# A nanobody against a helical surface of ParA

A phenylalanine stands out at this site on a ParA family protein from Paenibacillus, an aromatic ring on a mostly helical surface of aliphatic, polar and charged side chains. The binder is a nanobody (VHH). Structures here are predicted and binding outcomes are computed from them, so neither is a measurement.

Target: MSKTTVITIANQKGGTGKTITAYNLAYALSNEGKKVLLVDFDPQGNLSMCFGIEQPDQLAFSMFNVMNAIMSYEPLPPTEEYIHSHGNIDLIPSNIELSVSEINLRDEMGGEKTLASLLEPMKPNYDYIIIDTNPSLGLLTINALAASDSVLIPVKSAAMVCDRINPTAQNHCKSQKTHQSTYQH

Starting nanobody: EVQLLESGGGLVQPGGSLRLSCAASGRTDSTNAMGWFRQAPGKGREFVATIKWSSGSTYYGDSVKGRFTISRDNSKNTAYLQMNSLRAEDTAVYYCAAMARVTRPDGRTYFKIYWGQGTQVTVSS

Structure prediction before any mutation:
């Protein structure tokens, strides 16, 4: 019985390398036959756009909706409405609506554990869950850390290219050098 | 079911001030929070500020802390954004947003965000 590994990809300001690292790690793990869940946890939705979601702000269901369902003790939408599949990689997309969640999380007891509560029942279906987090230190970042076994902090070391993505997503995925370091919580 | 009307945008010199208003109408009794976002040319939409409707608690984006103040008047269902010490980087279309609780026909409750049409703010000498 495999234990699911949950990894947050975080970096300092600027967003350089964070999203492309999450993208490339997911594909590397998928190429090794692992089942991967990508969680886009950045309101800018850059990871979602790397997976071909051209207008994330027009999604009917995204990270905003599933987080709010947990906070409101409501059933989640059907998984096919918020999980987007690409081979062995599944994605929960994000958009700007997630940035409003800061207010909701402040007022909720245990709000820092909301993402962990969402992900716990999903773990049996995946070998890895990779969270592409907001670079700020707000409650969204705390949620990502509370859900994670480890944090990967990419540093500039090499350019990466996101072939096979639409042209708009290529601008988000083409990157500067990245050098990665890892530590556990 | 919530409609938002922004006003107060315009042209202002650097260091100047503007006050934006956002009046909510329709089914406003379920409004949980209101806020402001902005979108500069060639950029994604950026969070500016929010205010919790019942308590008045506020939260600000890092780029505007100390310069912008959000407030509300519950009796008018209106949120205000006072923008001081304006800079060229503040030039954007400013969108009002309202988060309201919605009950579906199946009885489920969720939050939905309603958006205004936007008002242009231009900071230019």
């Amino acid at each position: 019985m495999s234990k699911t590994t949950v990894i947050t990809i975080a970096n300092q300001k600027g967003g350089t390398g964070k999203t492309i690292t999450a993208y490339n790690l997911a594909y590397a793990l998928s190429n090794e036959g692992k089942k991967v869940l990508l969680v886009d946890f950045d309101p800018q939705g850059n990871l979602s756009m790397c997976f071909g979601i051209e207008q994330p702000d027009q999604l009917a269901f995204s990270m905003f909706n599933v987080m709010n369902a947990i906070m409101s003790y409501e059933p989640l939408p059907p998984t096919e409405e918020y999980i987007h599949s690409h081979g062995n990689i599944d994605l929960i997309p994000s958009n700007i609506e997630l940035s409003v969640s800061e207010i909701n999380l402040r007022d909720e007891m245990g709000g820092e554990k909301t993402l962990a509560s969402l992900l716990e029942p999903m773990k049996p279906n995946y070998d890895y869950i990779i969270i592409d987090t907001n670079p700020s230190l707000g409650l969204l970042t705390i949620n990502a850390l509370a859900a994670s076994d480890s944090v990967l902090i990419p540093v500039k070391s090499a350019a990466m290219v996101c072939d096979r993505i639409n042209p708009t997503a290529q601008n988000h995925c083409k990157s500067q050098k990245t050098h990665q370091s890892t530590y556990q919580h | 079911e919530v409609q938002l009307l922004e006003s107060g945008g315009g042209l202002v010199q650097p260091g100047g001030s503007l006050r934006l208003s956002c009046a909510a109408s329709g089914r406003t009794d379920s409004t949980n929070a209101m806020g402001w976002f902005r979108q500069a040319p060639g950029k994604g939409r950026e969070f500016v500020a929010t205010i919790k409707w019942s308590s008045g608690s506020t939260y600000y984006g890092d780029s505007v802390k100390g310069r912008f103040t959000i407030s509300r008047d519950n009796s008018k269902n209106t949120a205000y954004l006072q923008m001081n010490s304006l800079r060229a980087e503040d030039t954007a279309v400013y969108y009002c947003a309202a988060m309201a609780r919605v009950t579906r026909p199946d009885g489920r409750t969720y939050f939905k965000i309603y958006w205004g049409q936007g008002t242009q703010v231009t900071v230019s000498s």

Numbering runs sequentially along each chain, not by an antibody scheme. Every mutation is in the nanobody, and each variant is built on and compared with the current lead, initially the starting design.

## Around target V100

The first variant combines T50M in CDR2 with M99V in CDR3. T50 only grazes target I103, while M99 lies against the target's phenylalanine, F64, and V100. The variant is a better predicted binder and becomes the current lead. M50 reaches target V100 and I103, V99 keeps only V100, and binder Y59 gains a hydrogen bond to target D107. Neither mutation can be credited alone.

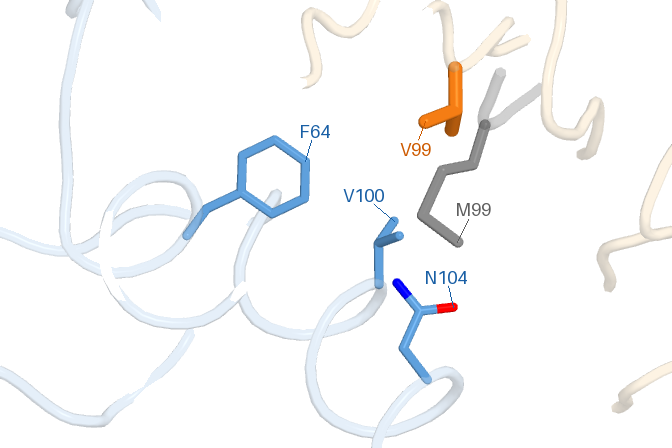
M99V beside target F64, V100 and N104, with the old side chain gray, the new one orange and target residues blue. In every panel, a dashed line is a polar contact in that particular model; the description keeps to bonds found in a majority of the models.

V99E puts an acid in place of the valine touching target V100. The result is a better predicted binder, and E99 is carried forward. Glutamate contacts target F64 and hydrogen-bonds to N104. It probably suits this border because its carbon stem can lie against a ring while its tip finds a polar partner.

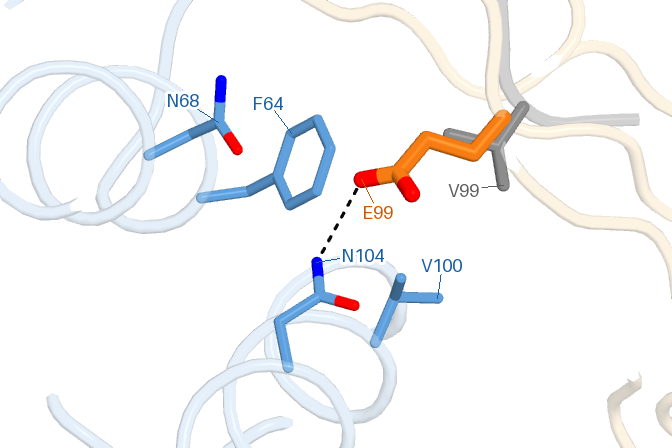
V99E with target F64, N68, V100 and N104.

## CDR1, CDR3 and the face bearing target F64

T31I changes a CDR1 residue with no consistent hold on the target. Predicted binding is essentially unchanged, so the current lead stays. Isoleucine finds no partner either, and the loss of CDR3 contacts with target F64 and E74 has little apparent cost.

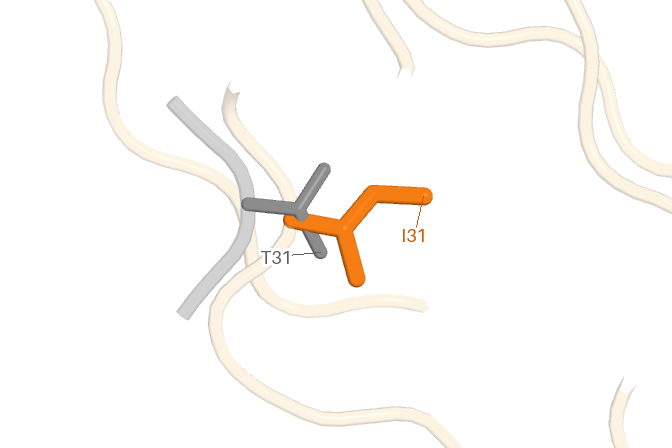
T31I, with no target residue close enough to be drawn.

In CDR3, I113 nestles against target F64, E97 and V100. Mutation I113N gives a far poorer predicted binder. The complex cannot be modelled with confidence, so its contacts cannot be read, but a polar amide plausibly suits this largely nonpolar patch badly.

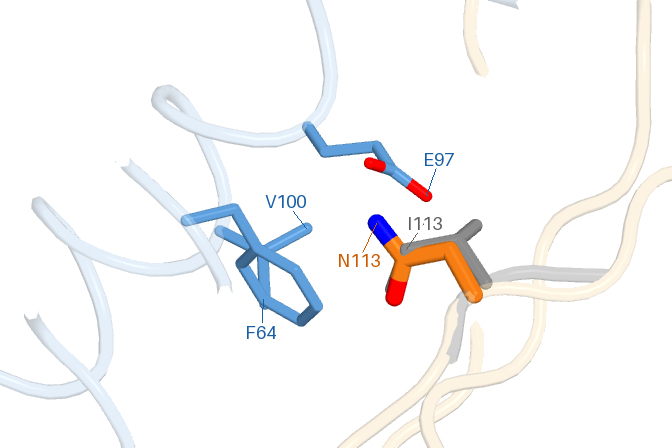
I113N with target F64, E97 and V100.

I113S puts a small hydroxyl side chain in place of that isoleucine. This too is a much poorer predicted binder. Serine hydrogen-bonds to target E97 but leaves F64 and V100, and binder E99 loses its bond to N104. The new bond apparently cannot repay the lost packing.

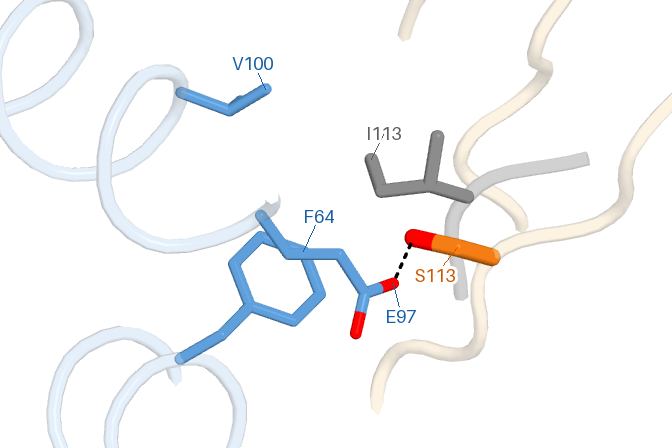
I113S with target F64, E97 and V100.

The next variant joins T31I and A33V in CDR1 with Y59N in CDR2. Neither T31 nor A33 engages the target consistently, while Y59 rests against target I103 and R106 and hydrogen-bonds to D107. Together they make a better predicted binder, and all three enter the current lead.

V33 now meets target V100 and I103, N59 keeps I103 and R106, and I31 remains unengaged. Hydrogen bonds appear from binder N32 to target N104 and from the binder's T58 backbone to R106. Added nonpolar cover and a resettled CDR2 may both help, but their effects are not separated.

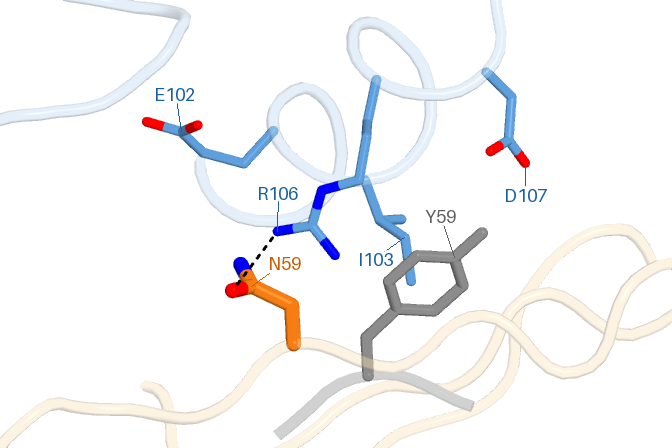
Y59N with target E102, I103, R106 and D107.

I113S returns in this new background, where isoleucine still touches target F64, E97 and V100. Once more the variant is a far poorer predicted binder. Serine touches and hydrogen-bonds to E97 alone, again suggesting that the nonpolar contacts matter more.

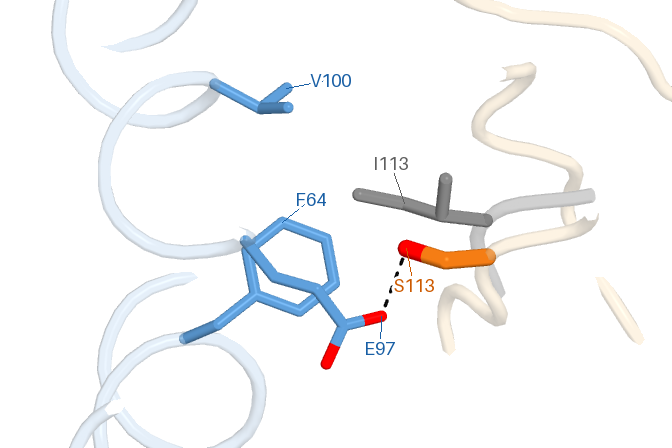
I113S in the updated nanobody, with target F64, E97 and V100.

N32S, S57P and R101D alter all three CDRs. N32 hydrogen-bonds to target N104, S57 brushes I103 and D107, and R101 forms a salt bridge with E74. A poorer predicted binder results. S32 and D101 lose their partners, P57 makes only glancing contact, and the nanobody shifts on the target. The lost polar links are plausible causes, though proline's backbone constraint could also contribute.

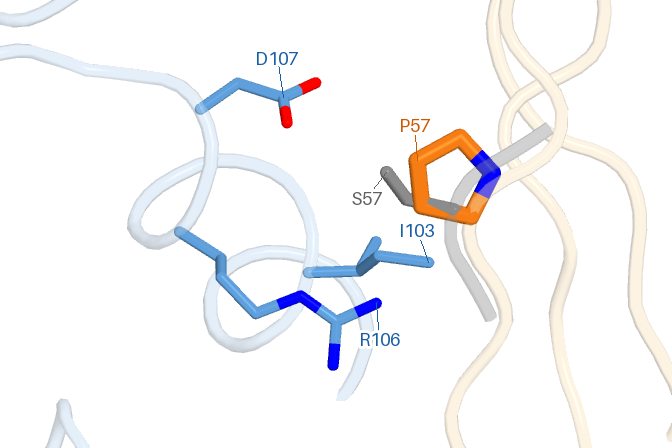
S57P with target I103, R106 and D107.

I113F exchanges the branched side chain against target F64, E97 and V100 for an aromatic ring. The variant is a poorer predicted binder, though the drop is smaller than with asparagine or serine. Phenylalanine keeps the same partners, so the contacts alone do not explain it. Shape may matter here as well as hydrophobicity.

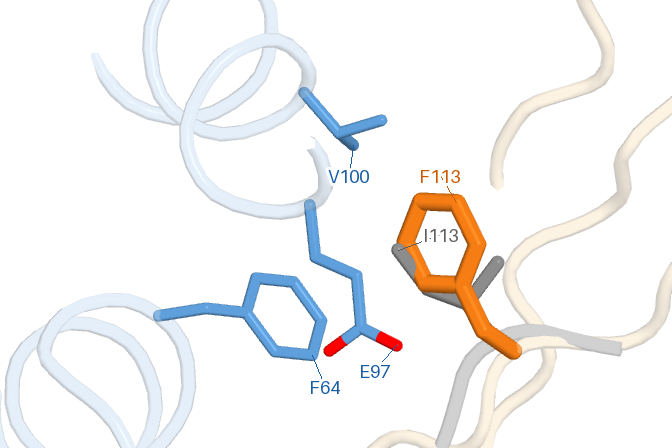
I113F with target F64, E97 and V100.

## CDR2 and the helix from target I103 to D107

I51V and K52L change neighbors in CDR2. I51 skims target I103, whereas K52 hydrogen-bonds to N104 and forms a salt bridge with D107. The pair yields a much poorer predicted binder. V51 remains peripheral, and L52 lies against I103 and D107 but can make neither polar bond. Losing the charge is the likelier cause, although it is not isolated.

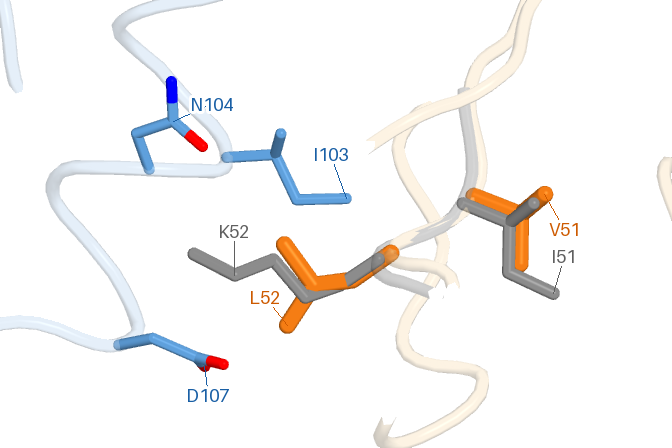
K52L and I51V with target I103, N104 and D107.

S57W greatly enlarges a residue in faint contact with target I103 and D107. It is neither a better nor a poorer predicted binder, and S57 stays. Tryptophan does settle against I103 and R106, so added contact need not bring a gain.

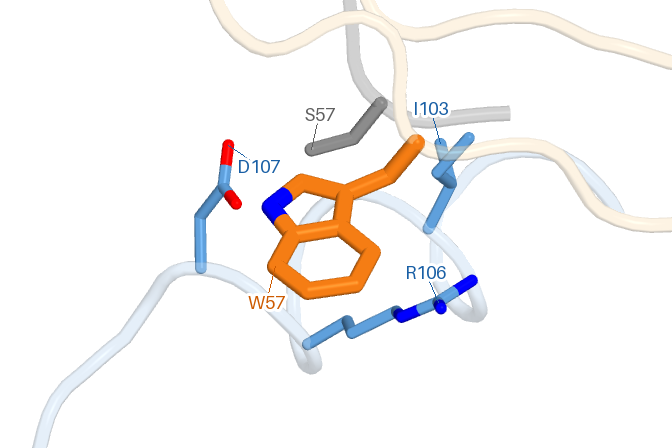
S57W with target I103, R106 and D107.

M50T restores the original threonine, removing a methionine that touches target V100 and I103. This reversal is a better predicted binder and becomes the current lead. T50 contacts only I103, while binder D62 gains a hydrogen bond to target S136 and binder R108 trades a bond to the target's L76 backbone for contact with P75. With V33 now covering V100, methionine's reach may be unnecessary.

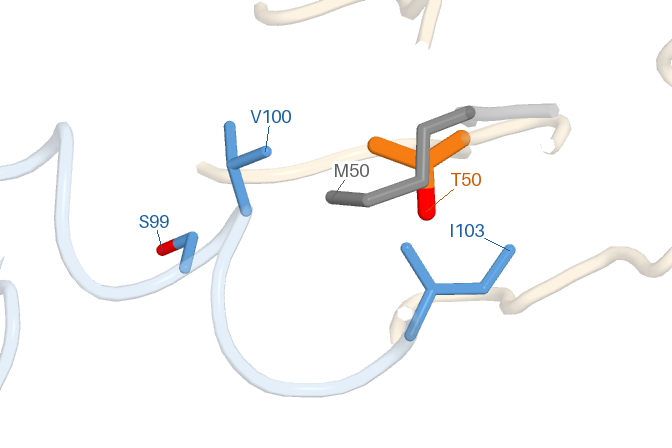
M50T with target S99, V100 and I103.

T50V and K52I come with F111M in CDR3. T50 and K52 both touch target I103, K52 also bonds to N104 and D107, and F111 rests against N68. The combination is a far poorer predicted binder. V50 and M111 keep their predecessors' partners, but I52 makes only packing contacts, with I103 and D107. Suspicion again falls on the missing lysine, without proof.

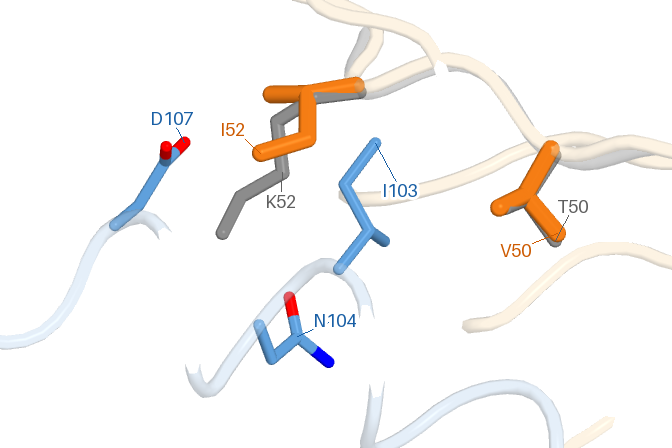
K52I and T50V with target I103, N104 and D107.

T50W, I51V and N59D all lie in CDR2. T50 contacts target I103, I51 grazes it, and N59 touches I103 and R106, hydrogen-bonding to the latter. This variant is also a much poorer predicted binder. W50 spreads onto target E102, V51 stays marginal, and D59 hardly reaches R106 despite their opposite charges. The bulky ring may displace the loop.

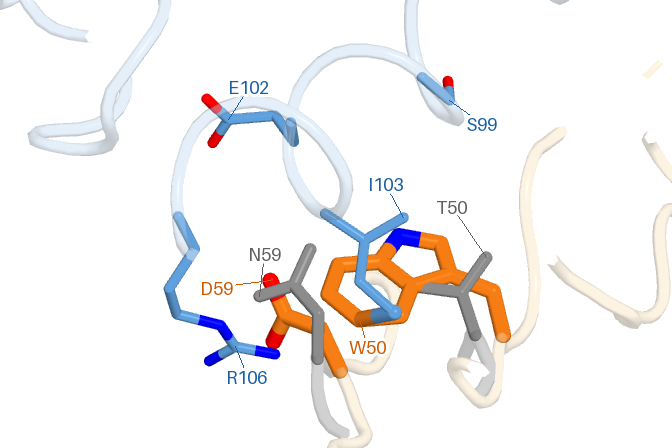
N59D and T50W with target S99, E102, I103 and R106.

N32D, T58S and N59S are chemically modest changes. N32 hydrogen-bonds to target N104, the T58 backbone and N59 bond to R106, and N59 also touches I103. They produce a far poorer predicted binder. S58 preserves the backbone bond, but D32 disengages and S59 retains only I103. The lost asparagine bonds probably account for much of the decline.

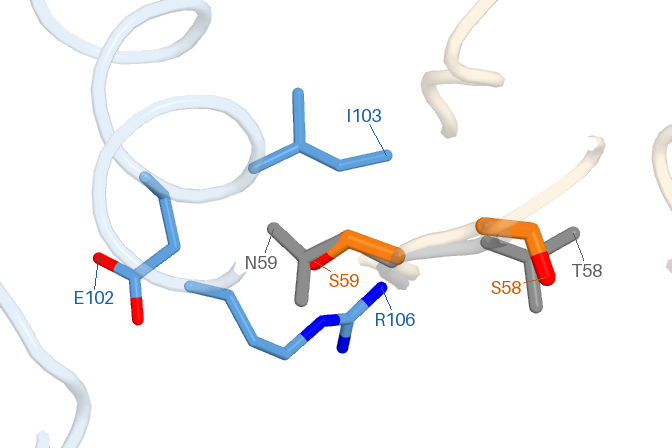
N59S and T58S with target E102, I103 and R106.

T50Y alone replaces the threonine beside target I103. The outcome is a much poorer predicted binder. Tyrosine touches I103 and hydrogen-bonds to its backbone, yet binder V33 loses target I103, F37 loses V100, and T58 loses R106. A large ring here seems to pry its neighbors away.

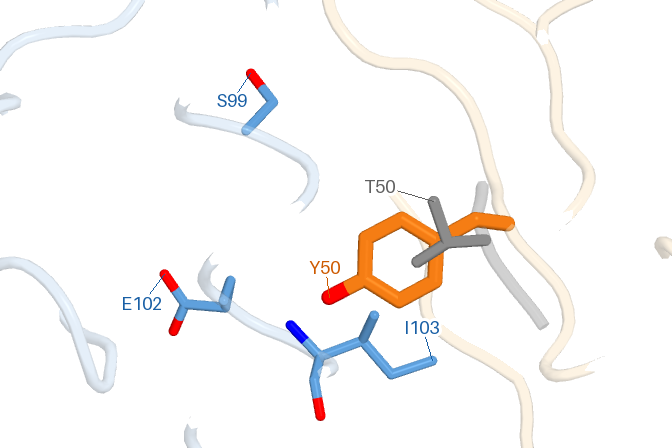
T50Y with target S99, E102 and I103.

## Across the helical face

N59G removes the side chain that holds target I103 and R106, while I113T changes the one against F64, E97 and V100. Together they give a far poorer predicted binder. G59 keeps only faint contact, and T113, like serine, touches and hydrogen-bonds to E97 alone. Other CDR3 contacts appear, including a salt bridge from binder R101 to target E74, but evidently do not compensate.

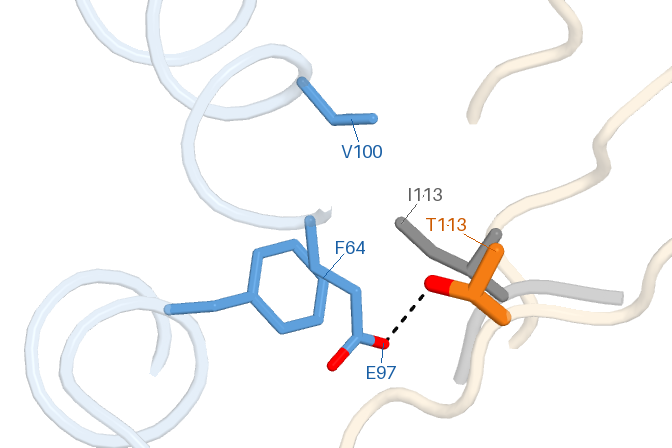
I113T with target F64, E97 and V100.

V33W, K52L and E99F introduce large nonpolar side chains. V33 touches target V100 and I103, K52 engages I103, N104 and D107, and E99 meets F64, V100 and N104. The variant is a much poorer predicted binder. No reliable arrangement of the complex emerges, so crowding and lost polar bonds remain only possible explanations.

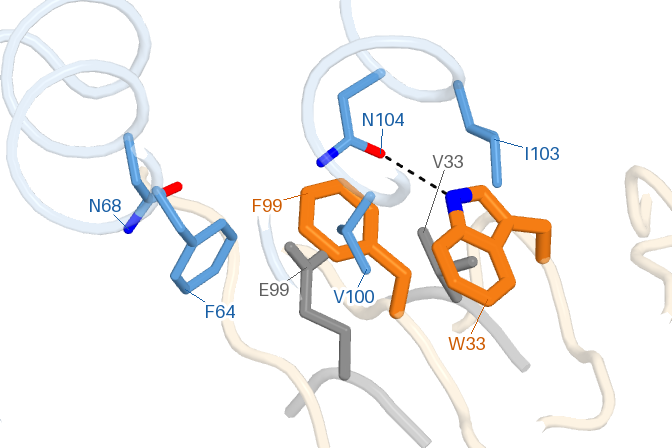
E99F and V33W with target F64, N68, V100, I103 and N104.

## The whole interface

The best design overall is the lead established by M50T. It differs from the start by T31I, A33V, Y59N and M99E, and is a far better predicted binder with a confidently modelled interface.

Final nanobody: EVQLLESGGGLVQPGGSLRLSCAASGRTDSINVMGWFRQAPGKGREFVATIKWSSGSTNYGDSVKGRFTISRDNSKNTAYLQMNSLRAEDTAVYYCAAEARVTRPDGRTYFKIYWGQGTQVTVSS

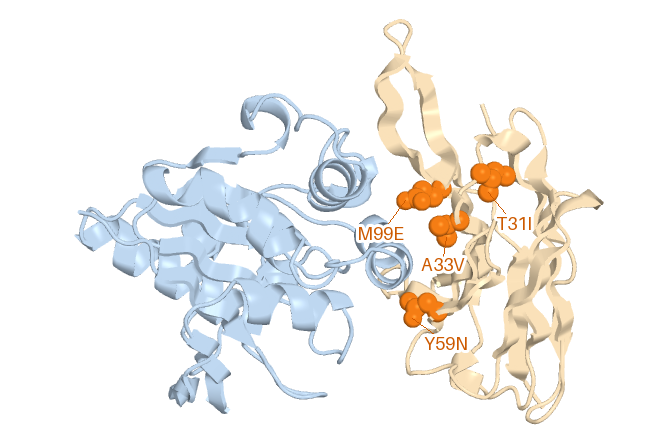
The final complex, with the target pale blue, the nanobody pale orange and side chains that differ from the start as orange spheres.

The predictions favor compact nonpolar contacts bordered by well-placed polar groups. Binder I113 supplies branched aliphatic cover for target F64 and V100, while V33 and a small T50 meet I103. Framework residues F37 and W115 cover target I96. At the border, the favored arrangement has binder E99 and N32 bonding to target N104, positively charged K52 paired with D107, and N59 and the T58 backbone holding R106, though the support for most of these comes from combined mutations.

The predictions argue against polar or aromatic replacements at binder position 113, large rings at 50, and combinations that strip away K52 or the bonding asparagines. Extra bulk at 31 or 57 brings no computed benefit by itself.